The target was adenylate kinase from the Patescibacteria group.

Target sequence: MQQPLVYTLLGRAGCGKGTQAKLLAEKFGLFYIGSGELLRNLADQNNFTGQKTATVLKTGELVPSSLVSMLWLNYLETIKQKNSADFKGIIFDGSPRKIEEAHLLEEALNWYEWDKNFKAVYVEISREEAFNRLTSRRQCKQCGRVIPYVDEYKNLTQCDKCGGELIVRQDDTPAAINQRLDLFDEEVMPVIEYFDKKEVLARVNGEQGIEEVRREILSKI

Starting minibinder: SKKEIYLEIREAVKEKTSLEEIKRVGSNAIADYRAGFAFEFLQKVNTKQEALDFIQKLADKED

A model of the two together, with the target as the first chain:
């Protein structure tokens, strides 16, 4: 019996991990769980948690591990309840974000019996490259699609999905970007080192074109 | 438009034959735009027709 695949993609904001996670999800038939999308969806709710989450995200700070883990744990439980014998696995984009979340993820994978084929992929870009990409990336005003600042996407004059106007994201201010980059160094790098010591980490150069990064990931997983 | 996006997702789901593919493809595609709807999709969908109806309702809300 083939065991499900579980991957997590980690890296600085702007490294392209979301693009690569979706390519891997399609290739291997995996459920995609993006922590950034979960948090932004939470921040849109008209309640205490939504408004507080929106404020935290605007400053570039990390929300508490309890809140973000509740979101992806609930997703895992739903997948377990609803999956079939054909279940192929899961790919995380941007979680775990702290060491305590890495421990929670490992505990959850063990509970669901999905722990046999876990691998983390670190899509590495420099801090300077991340900053340049984040200050240059755009978002569709109409549908919300984020347009990365790489390859042919640099040249788009309108949204490639819906034709809408492209704008600079409001939460991509230099101050918020620097805070996110600081928190990556302080909180996420220990997670990467933890997985590396456990010999479940692949490192790839994220300062390549999208297809080249995809090929490097595939060669190392 | 968002309506056109959801209709494209519906067509992609319509082309799948296994329920696992339908749930996975649908939830992954919806999550690109509204992760909360992707979660609700996974919770509520148990058949292909339910998946198509769910996505159609998302498209109809954009009218």
């Amino acid at each position: 019996m083939q065991q499900p695949l579980v991957y997590t993609l980690l890296g600085r904001a702007g490294c392209g991990k979301g693009t690569q996670a979706k390519l891997l999800a399609e290739k291997f038939g995996l459920f995609y769980i993006g922590s950034g999308e979960l948090l932004r969806n939470l921040a849109d709710q008209n309640n205490f948690t939504g408004q507080k989450t929106a404020t935290v995200l605007k400053t570039g700070e990390l929300v508490p591990s309890s809140l973000v883990s509740m979101l992806w744990l609930n997703y895992l439980e739903t997948i377990k309840q609803k999956n079939s014998a054909d279940f192929k696995g899961i790919i995380f984009d941007g979680s775990p974000r702290k060491i305590e979340e890495a421990h929670l993820l490992e505990e959850a994978l063990n509970w669901y019996e999905w722990d046999k084929n876990f691998k983390a992929v670190y899509v590495e870009i420099s801090r300077e490259e991340a900053f340049n990409r984040l200050t240059s990336r755009r978002q569709c005003k109409q549908c919300g699609r984020v347009i990365p600042y790489v390859d042919e996407y640099k040249n788009l004059t309108q949204c490639d999905k819906c034709g809408g106007e492209l704008i600079v994201r409001q939460d991509d201010t230099p101050a918020a970007i620097n805070q996110r980059l600081d928190l990556f160094d302080e909180e996420v790098m220990p997670v990467i080192e933890y997985f590396d010591k456990k010999e479940v980490l692949a490192r790839v150069n994220g300062e390549q074109g999208i297809e080249e990064v995809r090929r490097e990931i595939l060669s190392k997983i | 438009s968002k309506k056109e996006i959801y209709l494209e997702i519906r067509e992609a789901v319509k082309e799948k034959t296994s329920l696992e593919e339908i749930k996975r493809v649908g939830s992954n595609a919806i999550a690109d735009y509204r992760a909360g709807f992707a979660f609700e999709f996974l919770q509520k969908v148990n058949t292909k027709q339910e998946a198509l109806d769910f996505i159609q309702k998302l498209a109809d809300k954009e009218d």

All structures and changes in binding described here were predicted by computation, and none was checked by experiment.

The first variant carried A38→V in helix 3 of the binder and ranked lower than the starting design, which remained the baseline. A38 had only grazed target Y75, and with valine there the binder could not be placed reliably. A β-branched side chain may have been too bulky for the site or less comfortable in the helix.

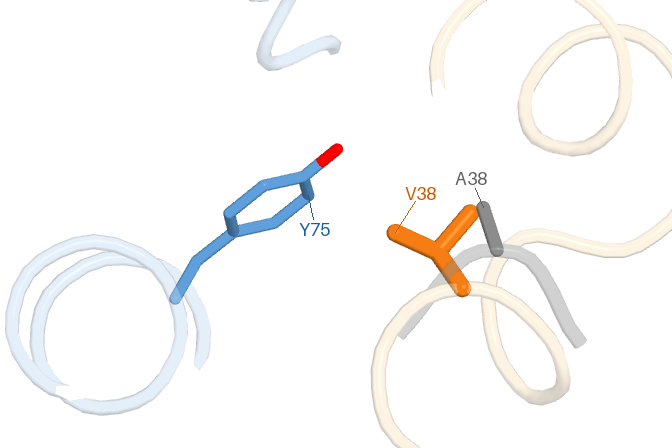
Binder A38→V beside target Y75, with the old side chain in gray, the new one in orange and the target in blue. Throughout, dashed lines are the polar contacts of just the one model drawn; a bond that most other predictions lack is treated as absent in the text.

With F39→L, also in helix 3, computed binding went up, and the variant became the baseline. The phenylalanine had rested against N74, Y75 and T78 on a target helix, and leucine kept the contacts with Y75 and T78. Losing a contact does not itself explain a gain, but the smaller, more flexible side chain may have fitted this surface more easily while staying hydrophobic.

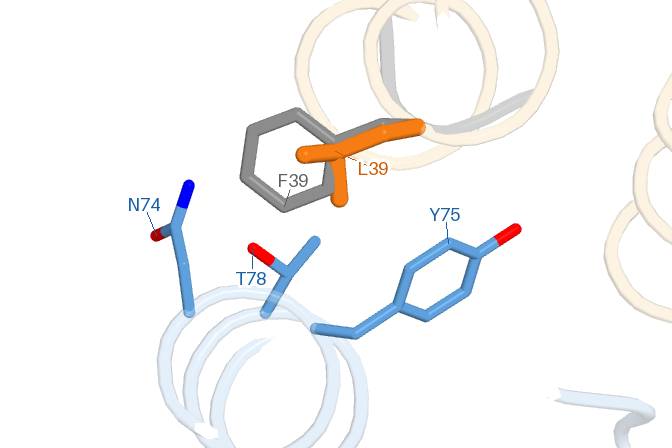
Binder F39→L with target N74, Y75 and T78.

L39→A at the same position sent computed binding sharply down, so leucine stayed. Where L39 had lain against target Y75 and T78, the alanine variant gave no trustworthy model of the complex. Taken together, the three residues suggested a size preference: a methyl group was probably too short to cover this patch, and an aromatic ring fitted less well than leucine.

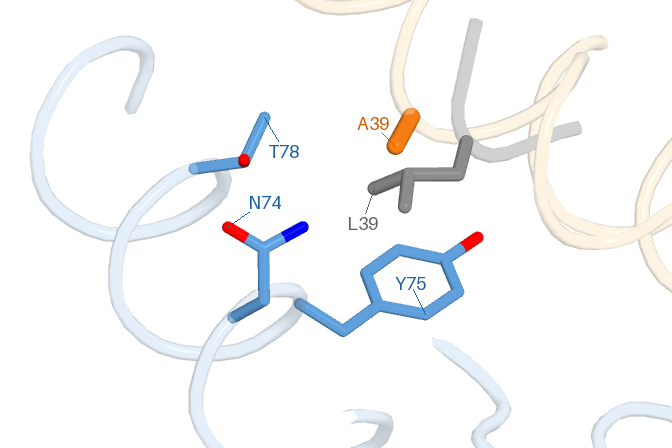
Binder L39→A with target N74, Y75 and T78.

The substitution N28→L, in binder helix 2, ranked far lower than the baseline. N28 had hydrogen-bonded to the backbone of target L30 and Y32 while lying against F31 and Y32. No dependable bound arrangement emerged for the variant. Leucine is close to asparagine in size but has no side-chain amide, so it probably left those target backbone groups without a partner.

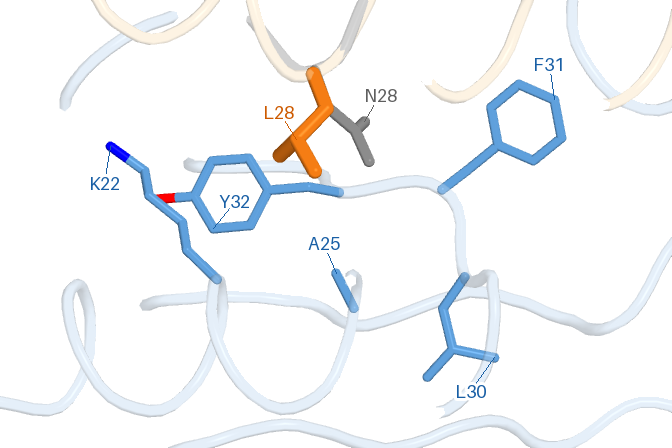
Binder N28→L with target K22, A25, L30, F31 and Y32.

Next came N28→F, and computed binding fell steeply. The binder's position on the target was again uncertain. A ring might in principle have stacked with target F31 or Y32, but it could not replace the hydrogen bonds to the backbone. Both hydrophobic substitutions pointed to a need for polar pairing at this strand, and N28 was retained.

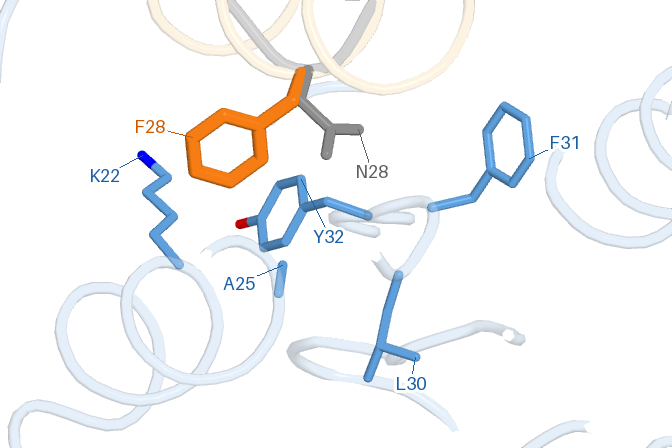
Binder N28→F with target K22, A25, L30, F31 and Y32.

The variant with K23→L in helix 2 ranked far higher and became the baseline, now holding L23 and L39. The lysine had hydrogen-bonded to the backbone of target K82, whereas leucine nestled against both F31 and K82. Elsewhere, binder L42 and V45 gained backbone hydrogen bonds to target K82, binder Q43 lost its own, and binder E20 lost contact with target F87. Hydrophobic cover for the F31 ring plausibly drove the gain, perhaps helped by the rearrangement around K82.

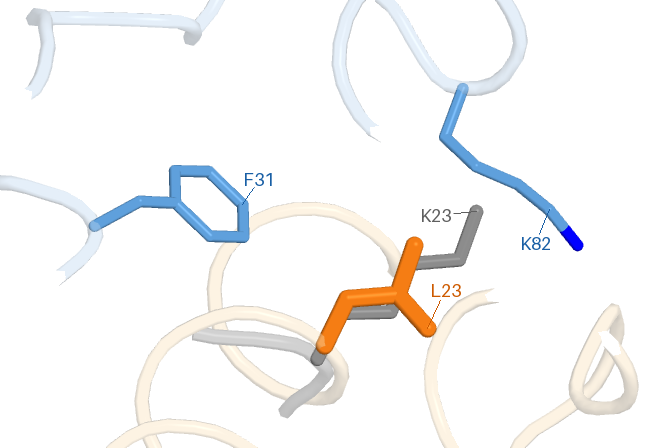
Binder K23→L with target F31 and K82.

After V45→E, in the loop following helix 3, computed binding went far down, and valine was kept. The backbone hydrogen bond from this position to target K82 survived, but binder L23 and L42 both lost contact with target F31. The damage therefore seemed indirect. Valine may have braced the neighbouring hydrophobic side chains in a way that a charged glutamate could not.

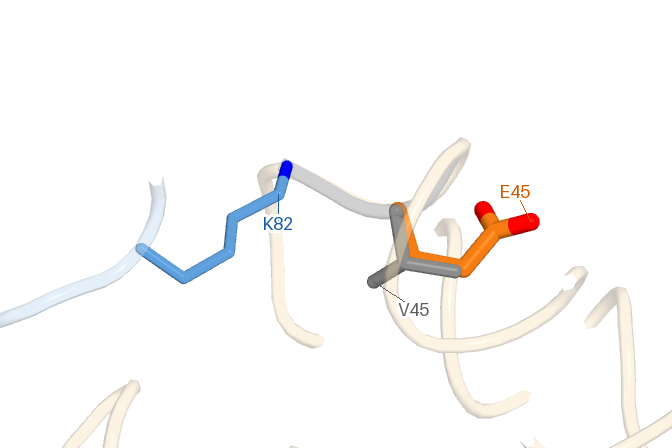
Binder V45→E with target K82.

D32→E in helix 2 left computed binding about the same and was not carried forward. The aspartate had sat against target K22 and formed a salt bridge with it, while the longer glutamate only brushed target K22, R145 and K161. Either the bridge contributed little, or a negative charge loosely placed among these basic residues served about as well.

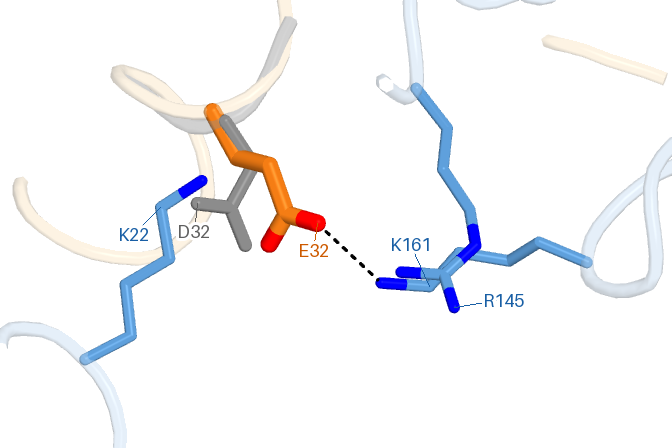
Binder D32→E with target K22, R145 and K161.

The E20→V variant, altered near the start of helix 2, ranked level with the baseline, which stayed as it was. E20 had contacted target D86, and valine touched F31, N83 and S84 as well. Meanwhile, binder R24 exchanged its hydrogen bond to the backbone of target G29 for a salt bridge with target E26. These changes may have offset one another, and touching more of the target brought no predicted benefit.

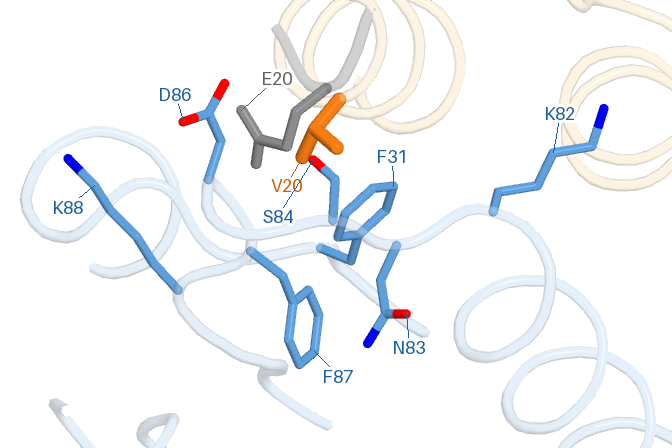
Binder E20→V with target F31, K82, N83, S84, D86, F87 and K88.

Computed binding went down with L23→I, so the baseline kept its leucine. Isoleucine still met target F31 but no longer reached K82, and binder Q43 lost its contact with target T78. Because the two residues are isomers, shape was the likely cause: isoleucine branches next to the backbone, whereas leucine carries its bulk farther out, where it could apparently span both target residues.

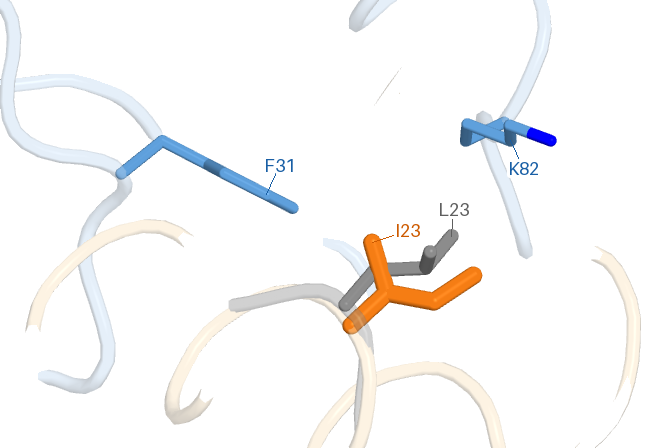
Binder L23→I with target F31 and K82.

A35→G, in the loop between helices 2 and 3, ranked higher and joined L23 and L39 in the baseline. Alanine had pressed against target E37 and L38. Glycine made only glancing contact with target E37, R40 and D44, and binder L39 lost touch with target T78. These sparser contacts did not account for the gain. Glycine's wider range of backbone angles may have let the loop settle more easily against the target helix.

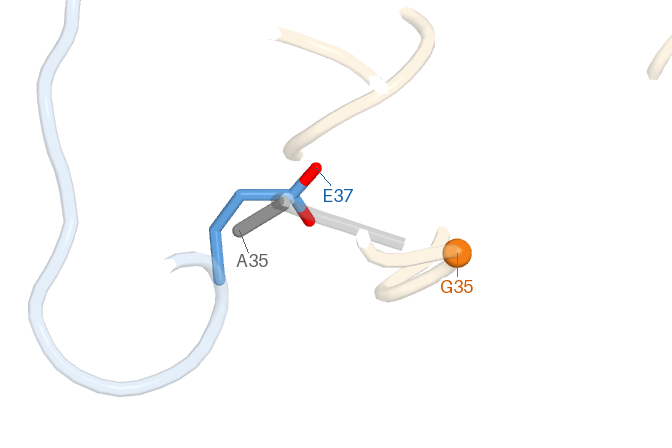
Binder A35→G near target E37, with the previous binder superimposed on the new pose.

With L42→F in helix 3, the design ranked far lower, and the substitution was dropped. Leucine had contacted target F31 and Y75. Phenylalanine kept both, added T78 and I79, and preserved the backbone hydrogen bond to K82. Binder E20 also gained contacts with target F31 and F87 and a hydrogen bond to S84, but binder L23 came away from F31. The larger ring may have crowded the shared hydrophobic patch, at a cost that the added contacts did not repay.

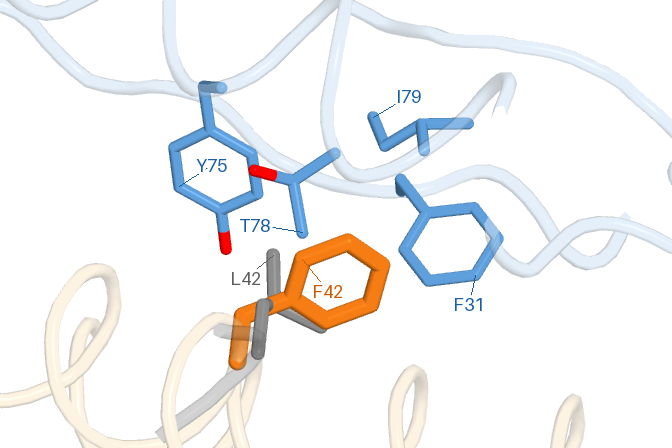
Binder L42→F with target F31, Y75, T78 and I79.

D32→E was tried again, now on the baseline containing G35, and computed binding was essentially unchanged. This time glutamate reproduced both the aspartate's packing against target K22 and its salt bridge. The substitution had thus been neutral with or without the bridge, suggesting that the exact geometry of this pair mattered little. D32 stayed.

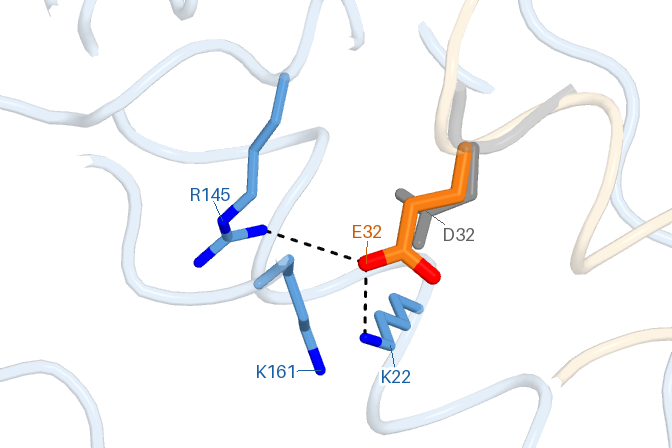
Binder D32→E in the G35 background, with target K22, R145 and K161.

Reversing a charge with K44→E, at the end of helix 3, made no real difference to the ranking and was not adopted. Both side chains only skimmed target K82, and a new hydrogen bond appeared elsewhere, between binder Y33 and target K161. Position 44 was probably too peripheral for its charge to count.

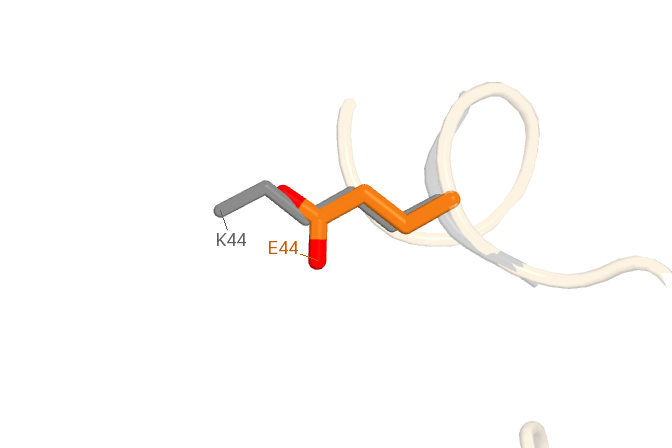
Binder K44→E, with no target residue near enough to be drawn.

For R34→P, in the loop after helix 2, computed binding held roughly steady, and the baseline was unchanged. The arginine had lain against target R40, bringing two positive charges together, whereas proline scarcely reached it. Any relief from repulsion may have been balanced by lost packing or by a stiffer loop.

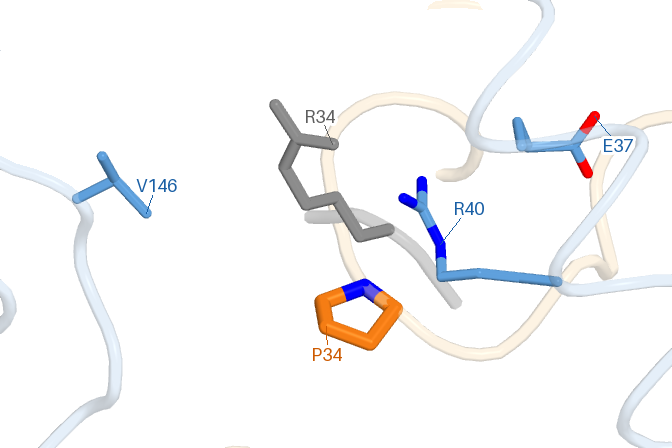
Binder R34→P with target E37, R40 and V146.

The best design overall combined K23→L, A35→G and F39→L. It ranked far higher than the starting design, and its interface was predicted with confidence.

Final minibinder: SKKEIYLEIREAVKEKTSLEEILRVGSNAIADYRGGFALEFLQKVNTKQEALDFIQKLADKED

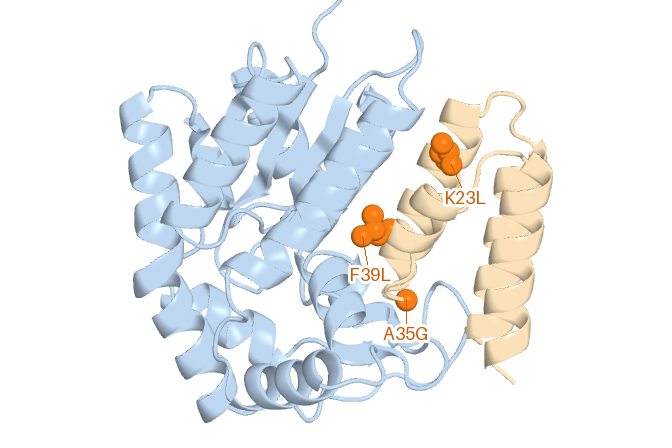
The whole final complex, with the target in pale blue, the binder in pale orange and the side chains that differ from the start as orange spheres.

The predictions favored a binder that covered the target surface around F31 and Y75 with medium-sized aliphatic side chains. Leucine was the best residue tried at binder positions 23, 39 and 42, with L23 spanning target F31 and K82, L42 joining F31 to Y75, and L39 lying on N74 and Y75. They also favored asparagine at binder position 28, to pair with the backbone of target L30 and Y32, and small residues at 35 and 38. In the final model, the binder backbone from G36 to A38 hydrogen-bonded to target E37, while binder N46 and the backbones of L42 and V45 held target K82.

The predictions disfavored hydrophobic replacements for binder N28, β-branching at 23 or 38, alanine at 39, phenylalanine at 39 or 42, lysine at 23 and glutamate at 45. Two of the large drops coincided with binder L23 leaving target F31, which marked that contact as one to preserve. Binder positions 20, 32, 34 and 44 tolerated the substitutions tried without benefiting from them. Overall, computed binding rewarded a well-fitted hydrophobic patch and satisfied backbone hydrogen bonds more than extra contacts or altered charges at the rim.